Target, a mycothiol-dependent maleylpyruvate isomerase metal-binding domain-containing protein from Glutamicibacter: MRRIPAHEIWPMVHAERLALIDDLETLDAASWEVPSLCAGWSVHDVAAHLADNARTTFFRLFIAMAKAGFSLDRQNDNGVAEMKASAPEGTLQKLVEVAALRCTPPVPVASRLVEEIAHGEDIRRAVGLQRSYPKKALEPAIRYQAATPQGVGGAKELASKVQLCSQDGTFRLGIGPQIVGSRLELLMLLSGRGEHATGLSGPGMALVRQGA

Starting binder, a nanobody: QVQLVESGGGLVQPGGSLRLSCAASGFTEEEIERSIMGWFRQAPGQGLEAVAAILGSGGSTYYADSVKGRFTISRDNSKNTLYLQMNSLRAEDTAVYYCAAMVFLSDEGPDFRFYWGQGTLVTVSS

Modelled complex:
Amino acid sequence: MRRIPAHEIWPMVHAERLALIDDLETLDAASWEVPSLCAGWSVHDVAAHLADNARTTFFRLFIAMAKAGFSLDRQNDNGVAEMKASAPEGTLQKLVEVAALRCTPPVPVASRLVEEIAHGEDIRRAVGLQRSYPKKALEPAIRYQAATPQGVGGAKELASKVQLCSQDGTFRLGIGPQIVGSRLELLMLLSGRGEHATGLSGPGMALVRQGA
Amino acid sequence: QVQLVESGGGLVQPGGSLRLSCAASGFTEEEIERSIMGWFRQAPGQGLEAVAAILGSGGSTYYADSVKGRFTISRDNSKNTLYLQMNSLRAEDTAVYYCAAMVFLSDEGPDFRFYWGQGTLVTVSS
């Protein structure tokens, strides 16, 4: 059953935004410029991307995609350039300003959880920080990515061929050879960060290596 | 096979009016309701500028600051036609105007298709 209403998801999105702001406040200026797990983006770039995501609406997406020539990567880079201040303090202030927004493109609000958690990990792992995410936030994010085609950032194609299982046995999704791991590492696998995911096991991992 | 065909461009004096139309074909009723349609323009030597947009479900609109109060976007879903009423035209409104549509493939996913018209020239000149 996938009937988590948006009014229950938004508080979790806002909690993740605030948690990341708190983590970013602990970083020195040099840490902001280290490479993130997101190829081609520093920690600073990922923070700016999240600020841009938080303000994205139907009309902004329409305009941004037209200008980017329908490249999601170019749209993301343009958003980073727009929201990235010259210094980390400026970009952090923009994150604070957008933290309470409920803007979303015309997709399920669970997509906003995916952005916050996956990009939160792109920053946290790059600078040696850790966060325990609530199961009730991770599960809708996993379900969203399992239903989202790879071409737009998910892993529907893989998820259709495997059963995803939490290590504690309390979460299962799909039918097929099992992939077992923590909910966070399952989400990272489904979000194109499989090379950074750890502790995954099971016969379904063979399908990950066949990849493509 | 979706097509967008613009019409209504031409030469007009400053302060004048034009109405652009964009005839849309090949959409289902559900695709219309899941769409955003709008107008973009490109003046010689300039980048693409968003002018106005409207949700297929109706009601919500967007206007660039440069055209607010002068331009009105509307659509007639029974004719699958998008309109741009342009009043109080200025020389800087001279451009090729393009109709565009972004159509979402379901309520639950981020998949969409984006369609362009071929453009219609608007010239505002004495």
């Amino acid at each position: 059953m996938r009937r988590i209403p948006a009014h229950e998801i938004w508080p979790m999105v806002h909690a993740e935004r605030l948690a990341l702001i708190d983590d970013l406040e602990t970083l020195d200026a040099a840490s902001w410029e280290v490479p993130s797990l997101c190829a081609g983006w520093s920690v600073h770039d990922v923070a700016a991307h999240l600020a841009d995501n938080a303000r994205t609406t139907f009309f902004r997406l329409f305009i941004a995609m037209a200008k980017a020539g329908f490249s999601l990567d170019r749209q993301n880079d343009n958003g980073v350039a727009e929201m990235k201040a010259s210094a980390p303090e400026g970009t952090l202030q923009k994150l604070v300003e957008v933290a309470a927004l409920r803007c979303t493109p015309p997709v399920p609000v669970a997509s906003r959880l995916v952005e916050e958690i996956a990009h939160g990990e792109d920053i946290r792992r790059a600078v040696g920080l850790q966060r325990s995410y609530p199961k009730k936030a991770l599960e809708p994010a996993i379900r969203y990515q399992a239903a989202t085609p790879q071409g737009v950032g998910g892993a529907k194609e893989l998820a259709s061929k495997v059963q995803l299982c939490s290590q504690d046995g309390t979460f299962r999704l799909g039918i097929g050879p099992q992939i077992v791991g923590s909910r966070l590492e399952l989400l990272m696998l489904l979000s194109g960060r499989g090379e950074h995911a750890t502790g995954l096991s099971g016969p379904g991992m063979a399908l990950v290596r066949q990849g493509a | 096979q979706v097509q967008l065909v613009e019409s209504g461009g031409g030469l007009v004096q400053p302060g004048g009016s034009l109405r652009l139309s964009c005839a849309a074909s090949g959409f289902t009723e559900e695709e219309i309701e899941r769409s955003i349609m709008g107008w973009f323009r490109q003046a010689p030597g300039q980048g693409l500028e968003a002018v106005a947009a409207i949700l297929g479900s109706g009601g919500s609109t967007y206007y660039a600051d440069s055209v607010k109060g002068r331009f009105t976007i509307s659509r007639d879903n029974s004719k699958n036609t998008l309109y741009l009423q342009m009043n109080s035209l200025r020389a800087e409104d001279t451009a090729v105007y393009y109709c565009a549509a972004m159509v979402f493939l379901s309520d639950e996913g981020p998949d969409f298709r984006f369609y362009w018209g071929q453009g219609t020239l608007v010239t505002v000149s004495s």

The site centres on a hydrophobic helical stretch of the target bearing Phe58, Phe59, Leu61, Phe62, Ile63, Met65 and Ala66. Nearby lie target Phe70 and Leu72, a loop from Pro105 to Pro108, and a patch from Tyr144 to Val152. The nanobody meets this surface with its three CDR loops and part of its framework.

Numbering runs sequentially along each chain, without an antibody scheme. Every mutation is made in the template, meaning the best binder so far. All structures and outcomes are computed, not measured.

What does G38S do in CDR1, where the glycine only grazes target Phe62?

Prediction: The mutant is predicted to bind worse and is set aside. No reliable binding pose emerges, possibly because there is little room for a side chain here.

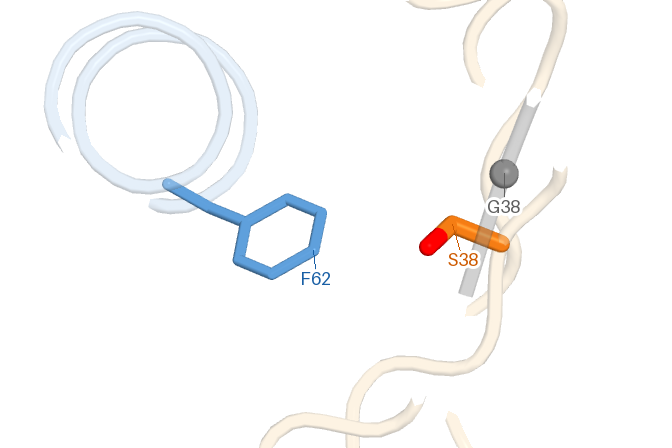
G38S beside target Phe62, with the old side chain gray, the new one orange and the target's residues blue. Throughout, dashed lines are the polar contacts of just the one model drawn; the discussion ignores those that don't recur across predictions.

How does M37I fare, given that this CDR1 methionine also just brushes target Phe62?

Prediction: Predicted affinity is higher, and M37I enters the template. Ile37 is equally peripheral, but binder Leu48 now meets target Ala66, while binder Met102 and Phe104 reach target Phe58. The branched side chain may act indirectly, by adjusting how the loops sit.

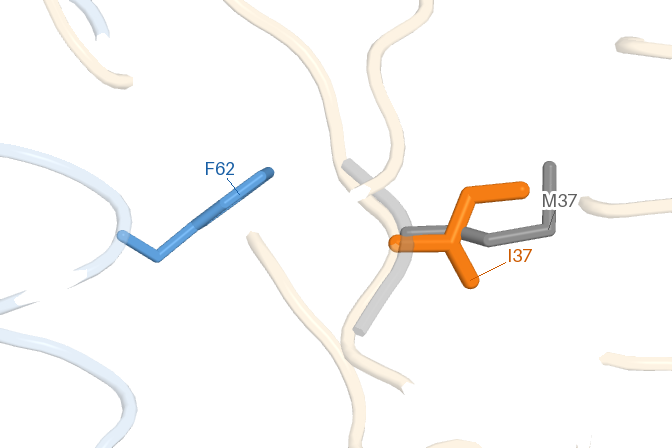
M37I near target Phe62.

What follows from M102Q/E108L/F114G in CDR3? Met102 rests on target Phe58, Leu61 and Phe62, Glu108 skims target Pro108 and Tyr144, and Phe114 covers target Phe62, Met65, Ala66 and Phe70.

Prediction: The combination underperforms in silico, so the template stands. Its placement is uncertain. Giving up two hydrophobic side chains over the helix could be costly, though no single mutation can be blamed.

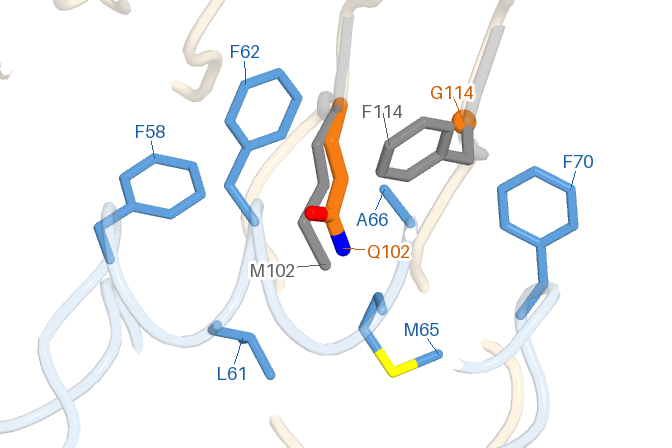
M102Q/F114G laid onto the template's pose, with target Phe58, Leu61, Phe62, Met65, Ala66 and Phe70.

Binder Tyr62, in CDR2, lies against target Phe59 and Ile63. What is the effect of Y62R?

Prediction: Predicted affinity is far lower, and the tyrosine stays. The mutant cannot be placed with confidence. A flexible, charged arginine is probably a poor substitute for an aromatic ring on this nonpolar patch.

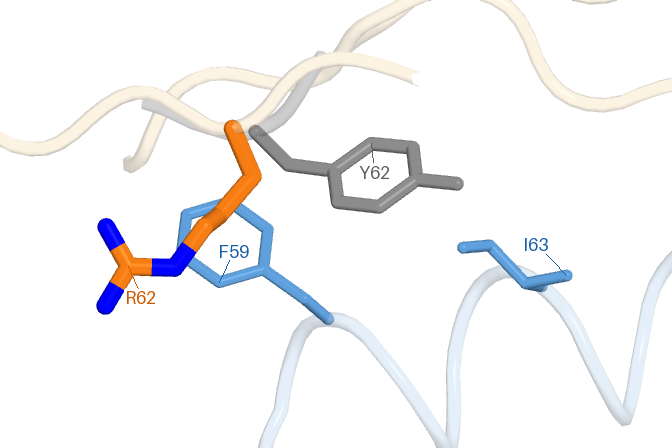
Y62R superimposed on the template's pose, with target Phe59 and Ile63.

What happens when F112Y adds a hydroxyl to the CDR3 ring that touches target Met65?

Prediction: This mutation is expected to reduce affinity and is dropped. Tyr112 still touches target Met65, but binder Phe104 loses target Leu61. Accommodating the polar group may disturb the loop.

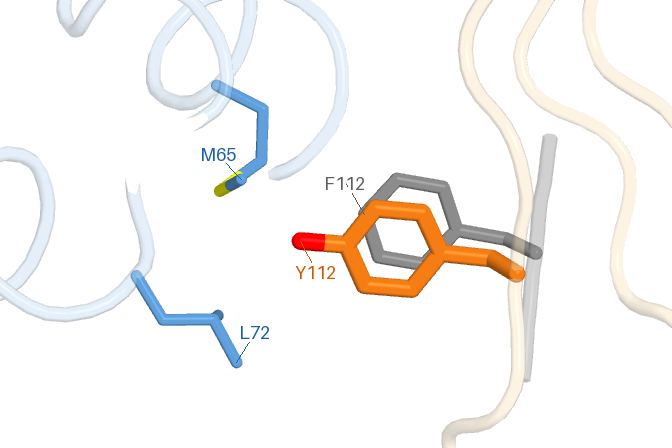
F112Y with target Met65 and Leu72.

Binder Ala100, at the base of CDR3, sits against target Phe62. How does A100F compare?

Prediction: It is predicted to bind much worse, and alanine is retained. No dependable pose is found. The methyl group likely fills a tight space that cannot take a phenyl ring.

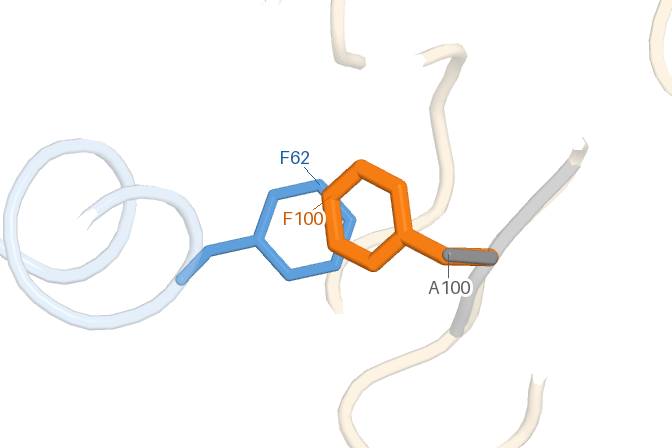
A100F laid onto the template's pose, next to target Phe62.

What does F114K do, putting a charge where the CDR3 ring spans target Phe62, Met65, Ala66 and Phe70?

Prediction: Predicted affinity is lower, leaving the template unchanged. The binder shifts, with Lys114 lying along target Met65, Leu72 and Gln75 and hydrogen bonding to the backbone of target Ser71. CDR1 gains contacts, but binder Phe40, Ala100 and Met102 lose target Ile63, Phe62 and Phe58, respectively. The gains apparently do not repay looser packing on the central helix.

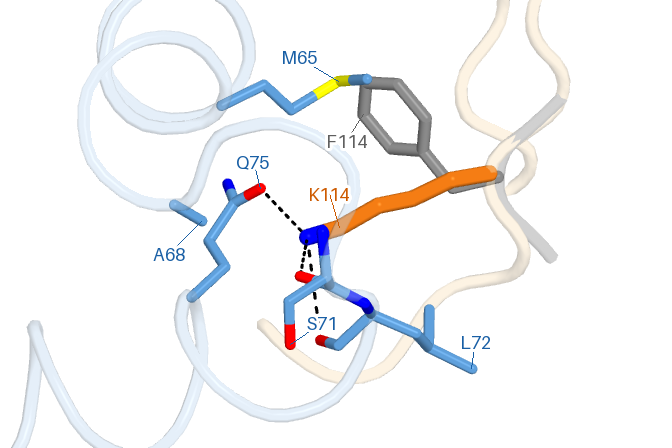
F114K with the old binder laid onto the new pose, showing target Met65, Ala68, Ser71, Leu72 and Gln75.

How does L55R/F114G fare? Leu55 in CDR2 contacts target Phe58 and Phe59, while Phe114 covers target Phe62, Met65, Ala66 and Phe70.

Prediction: The pair is predicted to bind far better and becomes the template. Arg55 keeps both target rings, plausibly through its aliphatic stem. Gly114 hardly reaches target Phe70, which binder Met102 now engages, while binder Leu48 and Phe104 lose target Ala66 and Leu61, respectively. Glycine may let CDR3 settle differently, but neither mutation is tested alone, and F114G also belongs to the earlier triple mutant that underperforms.

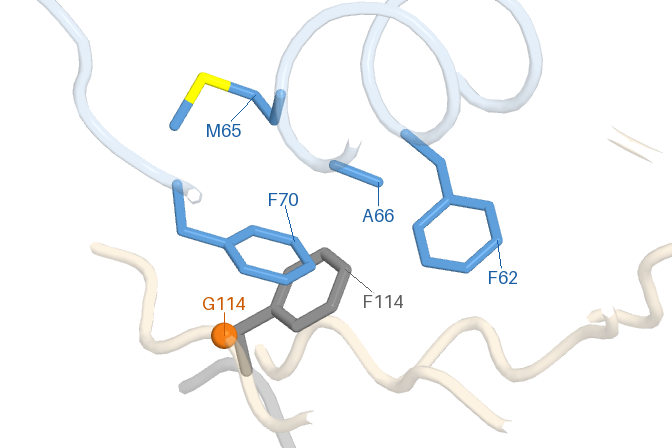
F114G with target Phe62, Met65, Ala66 and Phe70.

What comes of I36V/G114Y? Ile36 in CDR1 nestles among target Phe58, Phe59 and Phe62, and Gly114 lies at the edge of target Phe70.

Prediction: The mutant underperforms in silico and is not kept. Val36 holds the same partners, and Tyr114 contacts target Phe62, Met65, Ala66 and Phe70, with a hydrogen bond to the Phe62 backbone. These richer contacts do not explain the decline.

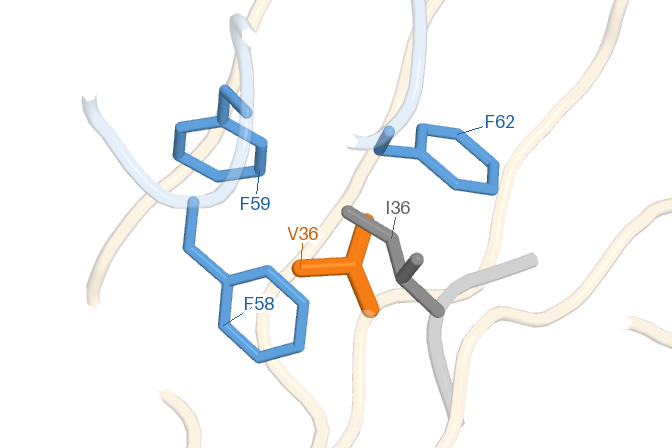
I36V among target Phe58, Phe59 and Phe62.

What does F112L change, swapping the CDR3 ring on target Met65 for an aliphatic side chain?

Prediction: Predicted affinity is about the same, so the template keeps Phe112. Leucine maintains the contact with target Met65, and binder Phe104 regains target Leu61. An aromatic ring seems unnecessary here.

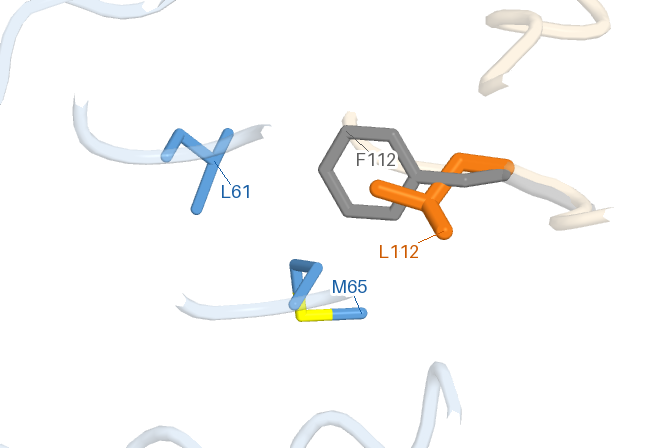
F112L with target Leu61 and Met65.

Binder Arg34, in CDR1, makes only glancing contact with target Phe58. What does R34N do?

Prediction: The mutant performs comparably in silico and is not adopted. Asn34 has no lasting target contact. Binder Phe112 gains target Pro106 as binder Met102 loses target Phe58. Position 34 appears to contribute little.

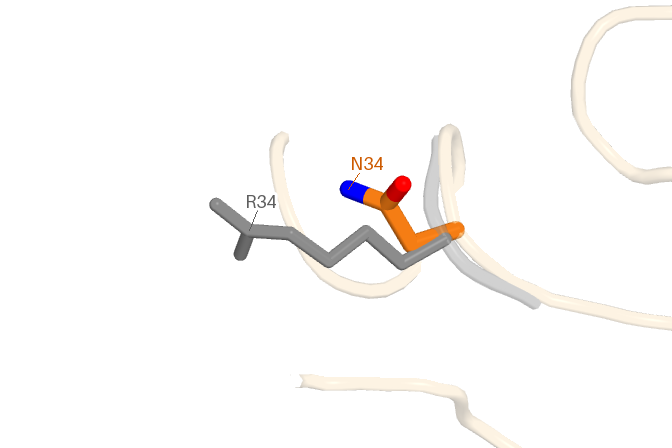
R34N, with no target residue near enough to draw.

What happens when G38F puts a ring on the CDR1 position that grazes target Phe62?

Prediction: It is expected to reduce affinity sharply, and glycine remains. As with serine, the pose is unresolved. That both a small polar and a large nonpolar residue do poorly suggests a need for glycine's size or backbone freedom.

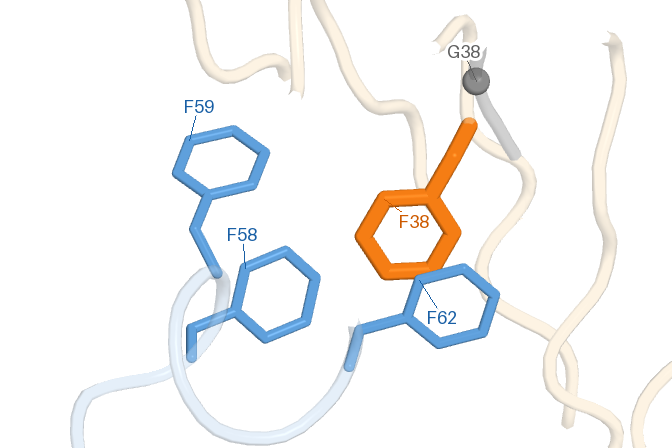
G38F with target Phe58, Phe59 and Phe62.

How does I37M/E108L/P110F compare? Ile37 in CDR1 brushes target Phe62. In CDR3, Glu108 forms a salt bridge with target Lys156 and a backbone hydrogen bond to target Tyr144, and Pro110 rests on target Val152.

Prediction: This mutant outperforms the template in silico and replaces it. The restored Met37 stays peripheral. Leu108 gives up the salt bridge to lie against target Met1 and Tyr144, and binder Gly109 now supplies the backbone hydrogen bond. Phe110 reaches target Leu61, Leu72, Pro105 and Val107. Added hydrophobic burial is a likely reason, though the three effects are not separated here.

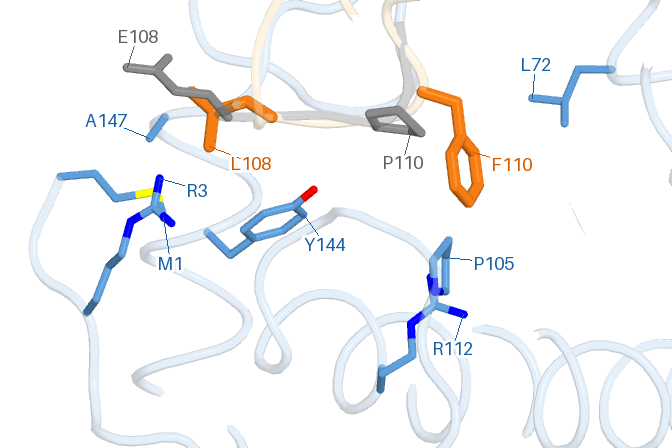
E108L/P110F with target Met1, Arg3, Leu72, Pro105, Arg112, Tyr144 and Ala147.

What does F112L do in this template, where binder Phe112 touches target Met65 and Phe70?

Prediction: Here it is expected to enhance affinity, and it is carried forward. Leu112 keeps target Met65, binder Met102 recovers target Phe58, and binder Phe110 adds target Arg112. The smaller residue may help the remodelled loop fit, which would explain why the same mutation is neutral in the earlier template.

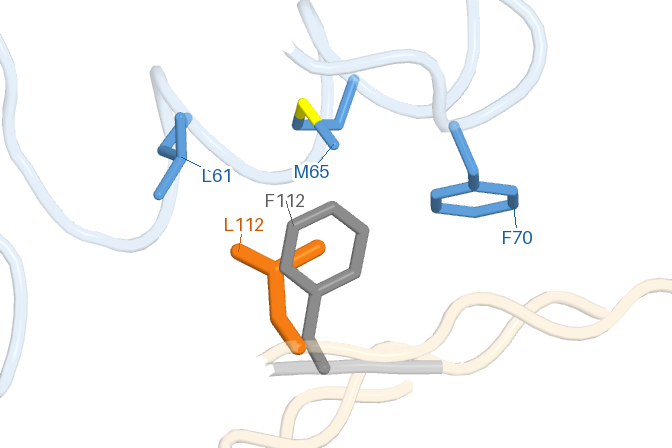
F112L with target Leu61, Met65 and Phe70.

What results from Y62I/D107W/G114I? Tyr62 in CDR2 leans on target Phe59 and Ile63. In CDR3, Asp107 skims target Arg3, Val107, Pro108 and Tyr144, and Gly114 grazes target Phe70.

Prediction: Predicted affinity is much lower, and the template stands. There is no trustworthy pose to inspect. Losing the tyrosine ring, crowding CDR3, or both could be responsible.

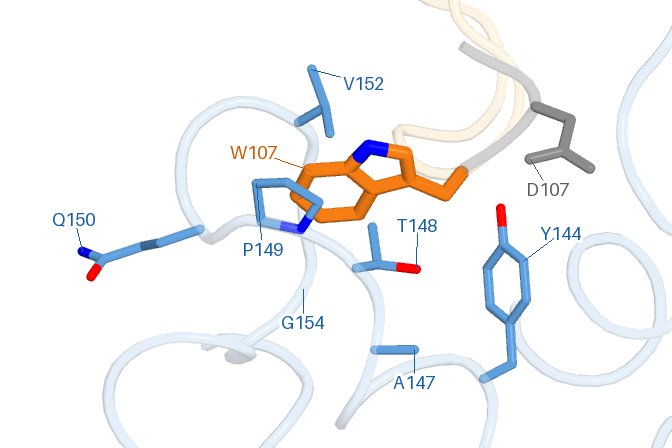
D107W laid onto the template's pose, with target Tyr144, Ala147, Thr148, Pro149, Gln150, Val152 and Gly154.

Binder Phe110 sits among target Leu61, Leu72, Pro105, Val107 and Arg112. How does F110E fare?

Prediction: The mutant is predicted to bind far worse and is discarded. Glu110 contacts target Val152 instead, with no salt bridge to target Arg112. Binder Phe104, Gly109 and Asp111 lose target Leu61, Tyr144 and Val152, respectively. Despite its arginine, this pocket seems to favor a hydrophobic occupant, which may also anchor the loop.

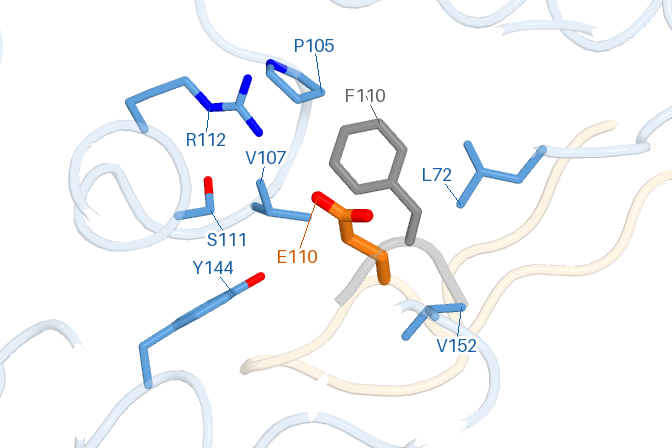
F110E with target Leu72, Pro105, Val107, Ser111, Arg112, Tyr144 and Val152.

What does G114S do, where the CDR3 glycine only just reaches target Phe70?

Prediction: It underperforms by a wide margin in silico, so glycine stays. Ser114 is just as marginal a contact, but binder Leu108 and Gly109 lose target Tyr144, and binder Phe110 loses target Leu72. These remote losses suggest that glycine permits a loop shape this template depends on.

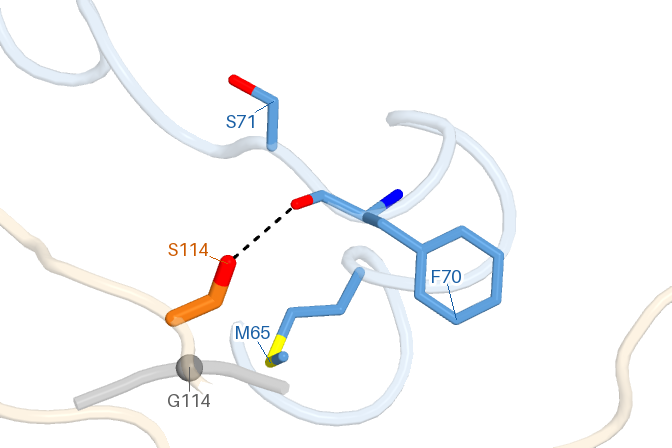
G114S with target Met65, Phe70 and Ser71.

The best design overall carries L55R/E108L/P110F/F112L/F114G, with position 37 back at methionine. It is predicted to bind far better than the starting nanobody, and its interface is modelled with confidence.

Final binder: QVQLVESGGGLVQPGGSLRLSCAASGFTEEEIERSIMGWFRQAPGQGLEAVAAIRGSGGSTYYADSVKGRFTISRDNSKNTLYLQMNSLRAEDTAVYYCAAMVFLSDLGFDLRGYWGQGTLVTVSS

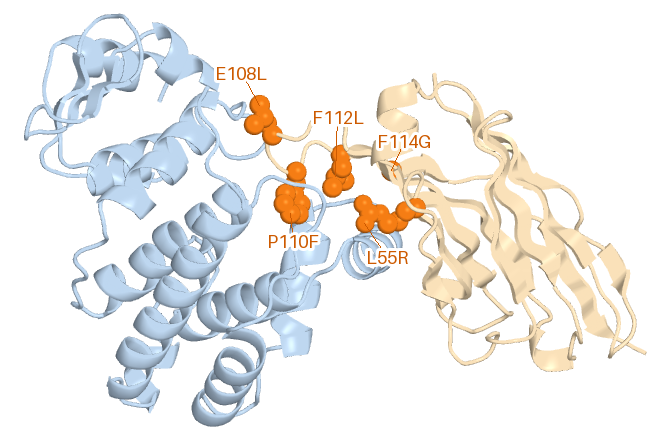
The whole final complex, with the target pale blue, the binder pale orange and the side chains that differ from the start as orange spheres.

The predictions favor a largely hydrophobic binder face over the target's helix from Phe58 to Ala66. Binder Ile36, Phe40, Tyr62, Met102, Phe104 and Trp116 provide the larger side chains, while Ala50, Ala53, Ser60 and Ala100 make close contacts with small ones. Tyrosine is preferred at binder position 62, alanine at 100 and glycine at 38. Arginine fits at 55, where it still lies against target Phe58 and Phe59.

In CDR3, the predictions favor a hydrophobic ring at 110 for the pocket around target Leu72 and Val107, with leucine at 112 on target Met65 and glycine at 114. Binder Leu108 and the Gly109 backbone engage target Tyr144. These preferences appear to depend on one another, so they are best taken together.

The predictions argue against added bulk at binder positions 38 and 100, arginine at 62, glutamate at 110, tyrosine at 112, and replacing glycine at 114 in the remodelled loop. They also disfavor gaining contacts at the rim of the site at the cost of packing on the central helix.